Q: The target is a DUF1844 domain-containing protein from a Poribacteria bacterium, possibly just one domain of it: MAEASNESSDSSQSTQDRPKLPPVDFSAFIAELGMTAVTYLGGYQNPETKEVLVDLEMAKRTIDTIDLLKEKTKGNLTAPESNLLDNTLYNLRMTYIRIANNPPPPPTPGTSESGSEAPSEETKPENE

The starting design is a 63-residue minibinder: QFFPHYRLFLYFFKDKEMIYKMLRMIMGADEEVEELVKKAYKKFVKILDVVKEEEKEEKKKSQ

Structure prediction before any mutation:
Amino acid sequence: MAEASNESSDSSQSTQDRPKLPPVDFSAFIAELGMTAVTYLGGYQNPETKEVLVDLEMAKRTIDTIDLLKEKTKGNLTAPESNLLDNTLYNLRMTYIRIANNPPPPPTPGTSESGSEAPSEETKPENE
Amino acid sequence: QFFPHYRLFLYFFKDKEMIYKMLRMIMGADEEVEELVKKAYKKFVKILDVVKEEEKEEKKKSQ
């Protein structure tokens, strides 16, 4: 008699090899914030539309968040962690100043048309 | 939890060299931080994988 199995929870979950989130890590968290700030500073271009995102207010907010973390962790970081945080703030602030003083031009509106089978293919999506 | 920007990162996900290059540019490339930057890069990419799987699951629900 098969009554020794009172399992019943099974509905399949382990779907395919879903990656697990890594353990929390301070430098990885700063990296997330740094990449977020770079995104708002035009550091990424959408590969299909050639657009870049420049939002100086959100970039500054992200940089200020990293600065807040530096203040709240003062005296509690290893020397490499402190250097990494200082480097991040310095480089993001320099980039912020550069973009604020020399905003990139707006994306060209003909980016999608350049690929529209026109015999002359060239176009120059001068985004940055 | 802080994933709202990771969808923008997914456009660059397959270009891991660009991600690493960006991290070195913003966090430093000197010897003192090099190992932390490598560690941060590996974890950043791992989180991108999780977000990518999450989007894949959402698209399956639309069928």

Where do they meet?

A: The binder's three helices cover a largely helical site. Helix 1 lies against target Glu32, Met35, Thr36 and Thr39. Helix 2 spans target Ala31, Met35 and Val38 and reaches Asn87 and Asn91. Helix 3 runs from target Leu84 to the loop around Pro22. All structures and binding effects here are computed, not measured.

Q: Each mutant is compared with the incumbent, the best binder so far. What does His5→Gln do?

A: It is predicted to be neutral. Histidine rests against target Thr36, whereas glutamine only grazes it, so that contact seems to matter little in this design. His5 stays.

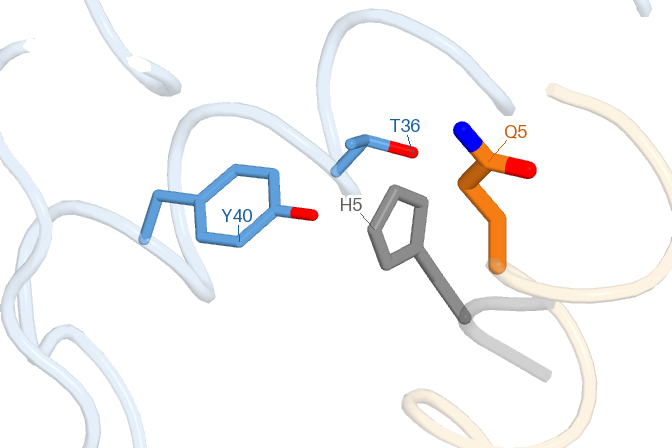
His5→Gln beside target Thr36 and Tyr40, with the old side chain gray, the new one orange and target residues blue. Dashes in these pictures mark polar contacts in a single prediction; some don't hold up in repeat predictions, and the text doesn't count them.

Q: What about Leu36→Phe/Val37→Ile/Asp49→Ser/Glu53→Arg?

A: Predicted affinity decreases sharply, and the set is dropped. Phe36 meets the same target residues as leucine: Ser27, Pro80, Glu81 and Leu84. The other positions have little or no target contact. Nearby, binder Val33 loses target Asn83 and binder Ala40 loses target Ser27. Extra bulk may displace helix 3, but this mutant cannot single out a cause.

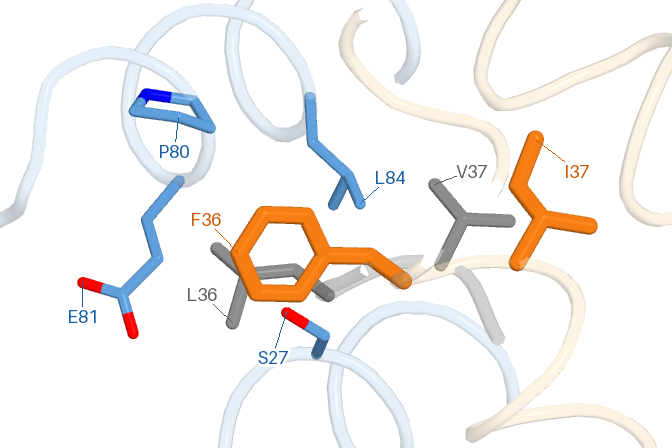
Leu36→Phe/Val37→Ile with target Ser27, Pro80, Glu81 and Leu84.

Q: And Met27→Val?

A: This is predicted to impair binding severely. Methionine lies against target Ile30, Ala31 and Leu84, with a backbone hydrogen bond to Asn87. Valine keeps only the Leu84 contact. Its short, branched side chain probably cannot span the space that flexible methionine fills, so Met27 remains.

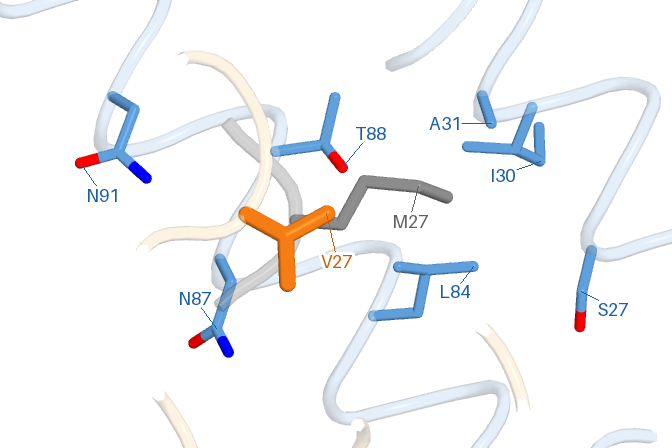
Met27→Val among target Ile30, Ala31, Leu84 and Asn87.

Q: How does Lys46→Gln fare?

A: Predicted affinity is essentially unchanged. Both side chains lean on target Pro22, which suggests that this contact needs no positive charge. The incumbent stands.

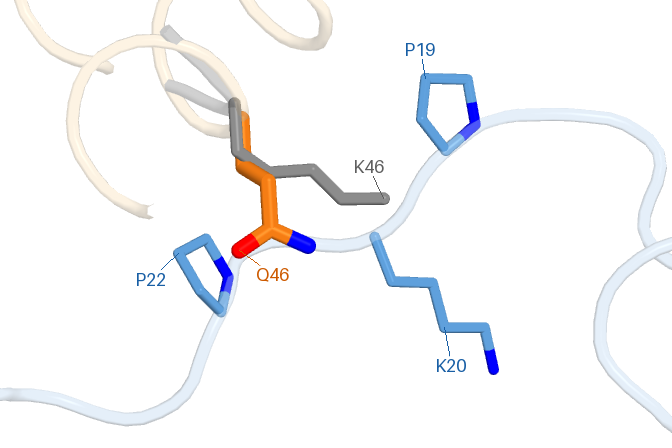
Lys46→Gln near target Pro19, Lys20 and Pro22.

Q: What happens with Val37→Ile alone?

A: It is predicted to be deleterious and is discarded. Either residue only brushes target Leu84, while elsewhere binder Met18 loses target Tyr44. The local contacts do not explain the decline. This substitution may account for part of the earlier combined mutant's larger drop.

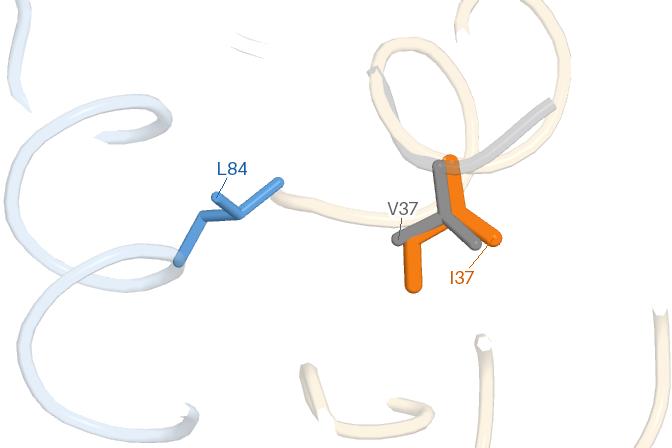
Val37→Ile beside target Leu84.

Q: What does Phe44→Val do?

A: Predicted affinity increases, making this the incumbent. Phenylalanine contacts target Glu32 and Met35, and valine keeps only Met35. Meanwhile, binder Phe9 gains target Glu32, and binder Tyr11 hydrogen-bonds to target Thr49 and contacts Glu51, though binder Ile26 loses target Leu92. Removing the ring may let helix 1 settle more favorably.

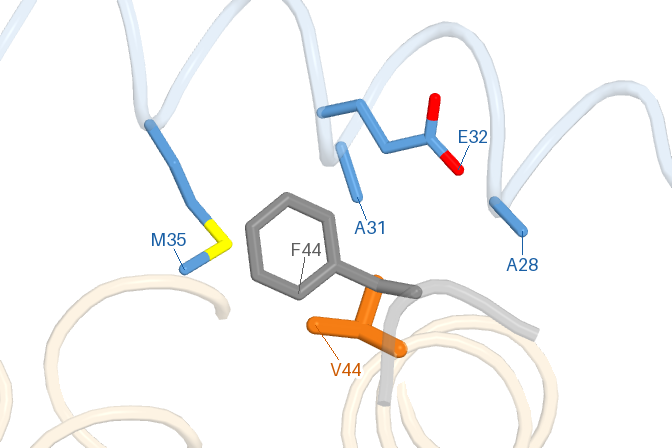
Phe44→Val facing target Ala28, Ala31, Glu32 and Met35.

Q: And Arg7→His/Leu23→Phe/Val33→Asn/Glu58→Asp?

A: The combination is predicted to be strongly deleterious and is set aside. Positions 7 and 58 have no lasting target contact. Phe23 retains leucine's contacts with target Ala31 and Met35, while Asn33 keeps target Leu84 but loses Asn83. Backbone hydrogen bonds from binder Ile26 to target Thr88 and from binder Met27 to target Asn87 disappear. A bulkier residue at 23 or a polar one at 33 could unseat helix 2, but neither is tested alone.

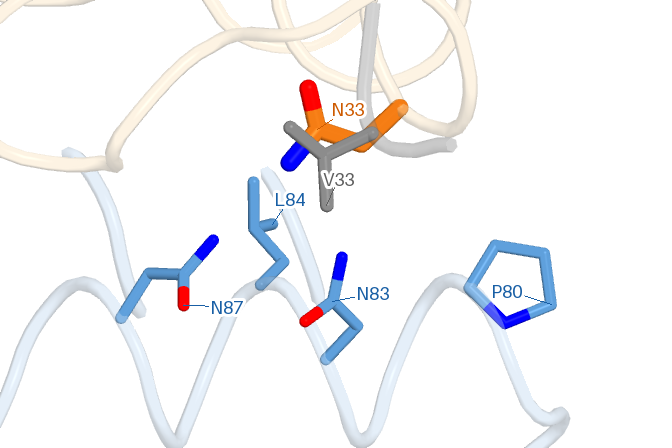
Val33→Asn near target Pro80, Asn83, Leu84 and Asn87.

Q: What about Lys39→Arg?

A: The prediction is neutral. In this incumbent, lysine lies against target Asp25 and forms a salt bridge with it. Arginine preserves the charge and the bridge, apparently adding nothing, so Lys39 stays.

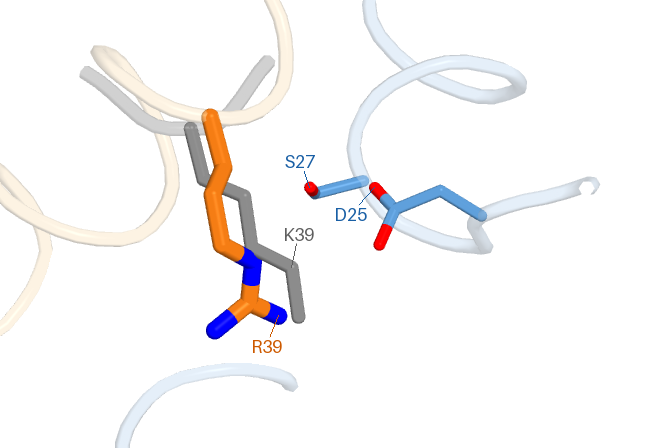
Lys39→Arg with target Asp25 and Ser27.

Q: How does Phe9→Leu fare?

A: It is predicted to improve binding and joins Val44 in the incumbent. Phenylalanine touches target Glu32, Met35 and Thr36, and leucine only Met35. Neighboring binder Leu8 gains target Tyr40, while binder Phe3 loses target Leu21. A smaller hydrophobic side chain may seat helix 1 better while still covering the methionine.

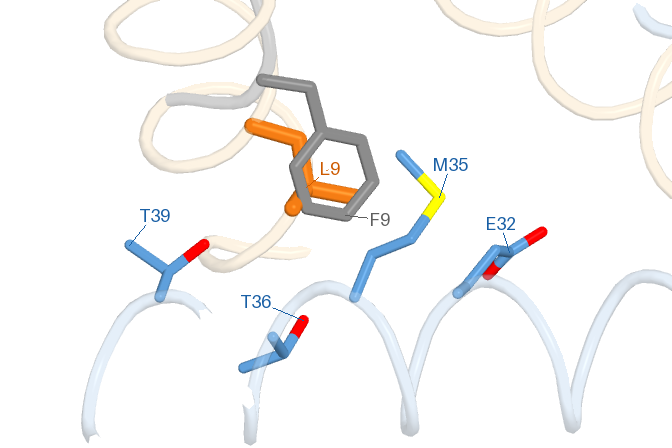
Phe9→Leu against target Glu32, Met35, Thr36 and Thr39.

Q: What does Met18→Glu do?

A: Predicted affinity holds steady. Glutamate lies against target Tyr44 as methionine does, perhaps using its methylene groups while leaving the charge exposed. Met18 is retained.

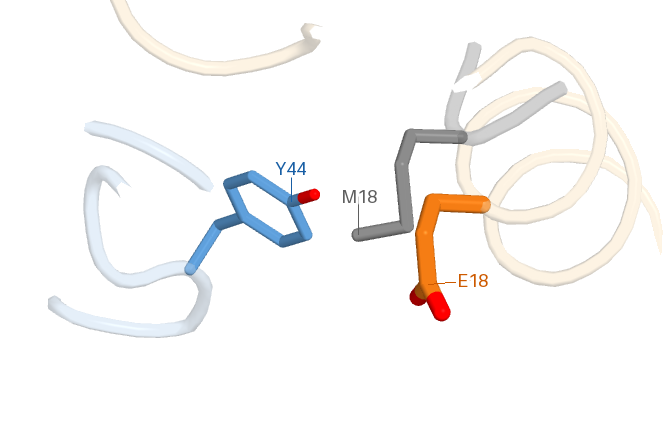
Met18→Glu beside target Tyr44.

Q: And Lys21→Asn?

A: This is predicted to be neutral, as suits a position where neither residue makes sustained contact with the target. It is not adopted.

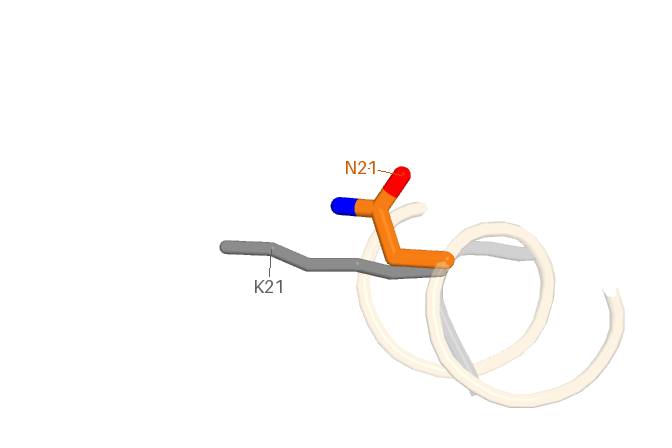
Lys21→Asn, with no target residue close enough to be drawn.

Q: What does Lys39→Arg do now that Leu9 is present?

A: Again, predicted affinity barely moves. Lysine has no persistent target contact in this incumbent, and arginine forms a salt bridge with target Asp25. Exposed ion pairs often gain little because water competes for both charges, which would fit both results. Lysine stays.

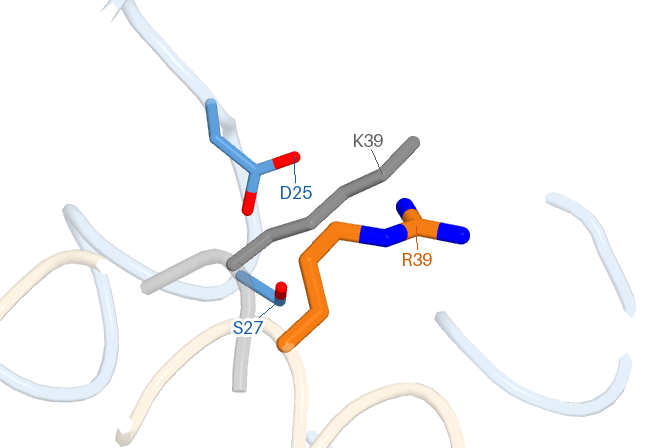
Lys39→Arg near target Asp25 and Ser27.

Q: What about Phe2→Pro/Ile47→Thr/Val50→Tyr/Glu53→Val?

A: Together they are predicted to be beneficial, and all enter the incumbent. Pro2 gives up phenylalanine's contact with target Leu21, which binder Phe3 regains. Thr47 only skims target Leu21 and Pro22, where isoleucine packed. Tyr50 keeps valine's contacts with target Pro19 and Leu21. Val53 contacts target Pro19 as glutamate did, now joined by binder Asp49. Aromatic rings often stack well on proline, so tyrosine may suit this loop, but the gain belongs to the whole set.

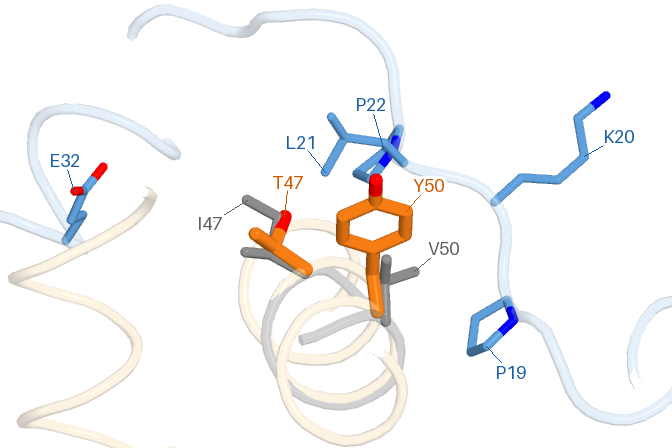
Val50→Tyr/Ile47→Thr along target Pro19, Lys20, Leu21 and Pro22.

Q: And Tyr11→Lys/Lys39→Glu/Lys43→Thr/Val44→Ile?

A: The net predicted effect is neutral, so the incumbent stands. Lys11 loses tyrosine's hydrogen bonds to target Asn46, Thr49 and Glu51. Glu39 loses the salt bridge to target Asp25 that lysine makes in this incumbent. Thr43 keeps target Pro22 and Ala28 but loses Asp25 and a hydrogen bond to the Pro23 backbone. Ile44 fits against target Ala31 and Glu32, where valine made little contact. Either those polar bonds contribute little or new packing offsets their loss.

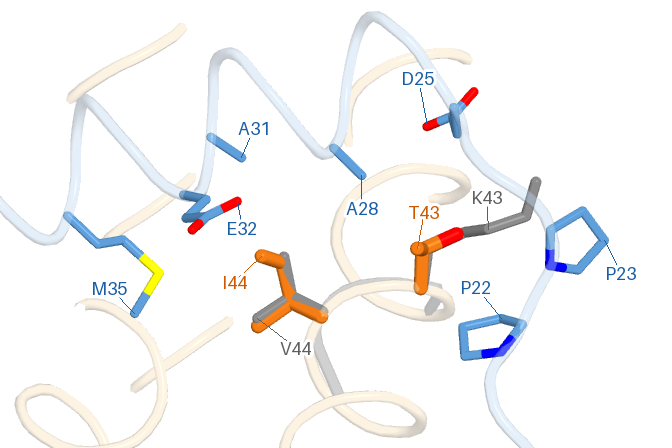
Lys43→Thr/Val44→Ile with target Pro22, Pro23, Asp25, Ala28, Ala31 and Glu32.

Q: How does Phe12→Tyr fare?

A: No real change in affinity is predicted. Both rings sit among target Thr39, Tyr44, Gln45, Asn46 and Leu53. The added hydroxyl seems tolerated but finds no hydrogen bond with the target, and Phe12 remains.

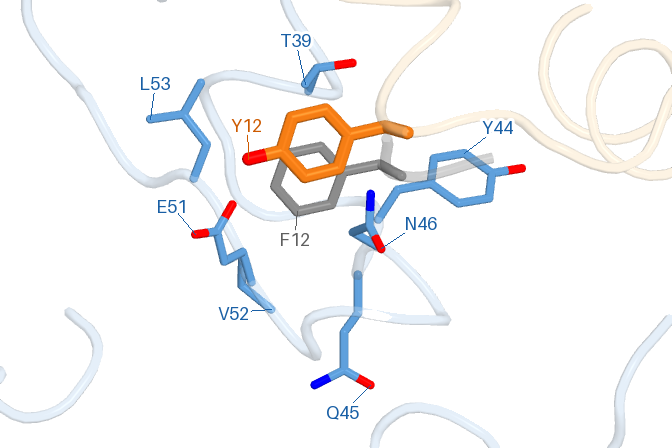
Phe12→Tyr among target Thr39, Tyr44, Gln45, Asn46 and Leu53.

Q: What does His5→Gln do in the present incumbent?

A: This time predicted affinity decreases, so histidine stays. His5 now hydrogen-bonds to target Glu32 and lies against Glu32 and Thr36, while glutamine makes only glancing contact. The starting design lacked that bond, which may be why the same substitution was neutral there.

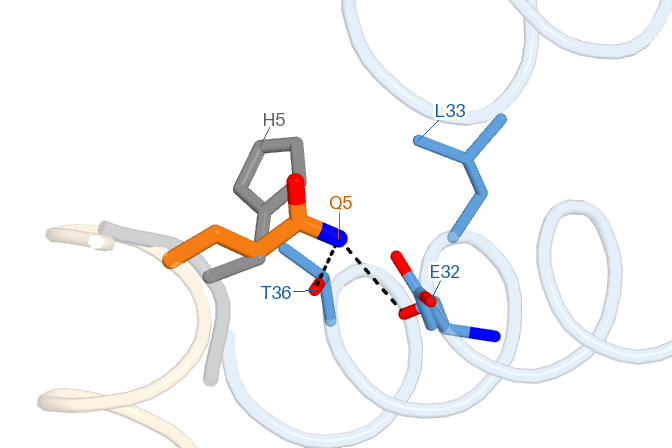
His5→Gln beside target Glu32, Leu33 and Thr36.

Q: Which design comes out best?

A: The one carrying Phe2→Pro/Phe9→Leu/Phe44→Val/Ile47→Thr/Val50→Tyr/Glu53→Val. Its predicted affinity is far above that of the start, and its interface is modelled with confidence.

Its sequence is: QPFPHYRLLLYFFKDKEMIYKMLRMIMGADEEVEELVKKAYKKVVKTLDYVKVEEKEEKKKSQ

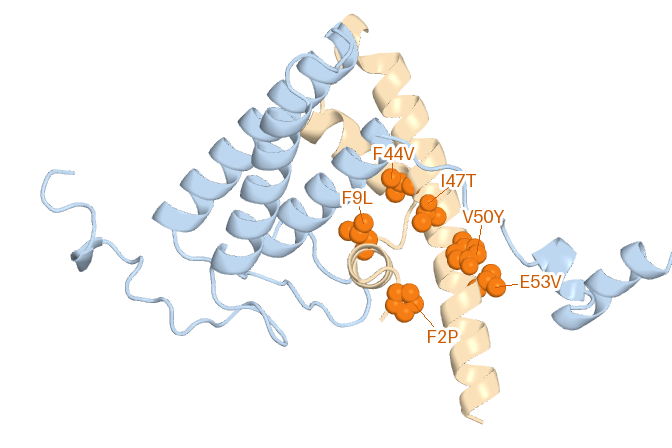
The whole final complex, with the target pale blue, the binder pale orange and side chains that differ from the start as orange spheres.

Q: What does this target want from a binder?

A: The predictions favor a hydrophobic center without excess bulk. Binder Leu9, Leu23 and Ile26 gather around target Met35, while long, flexible Met27 reaches target Ile30, Ala31 and Leu84. Backbone hydrogen bonds tie the end of helix 2 to target Asn87 and Asn91, and binder Val33 and Leu36 cover target Leu84. Aliphatic residues are favored over phenylalanine at binder positions 9 and 44.

Farther out, the favored design has an aromatic ring at 12 against target Tyr44, histidine at 5 bonding to target Glu32, and Tyr50 and Val53 on target Pro19, though that pair is only tested in combination. Binder positions 18, 21, 39 and 46 tolerate the substitutions tried, and the salt bridge to target Asp25 appears optional.

The predictions argue against valine at 27, isoleucine at 37 and, once His5 has its hydrogen bond, glutamine at 5. Phenylalanine at 23 or 36 and asparagine at 33 also warrant caution, although the evidence against them comes only from combined mutants.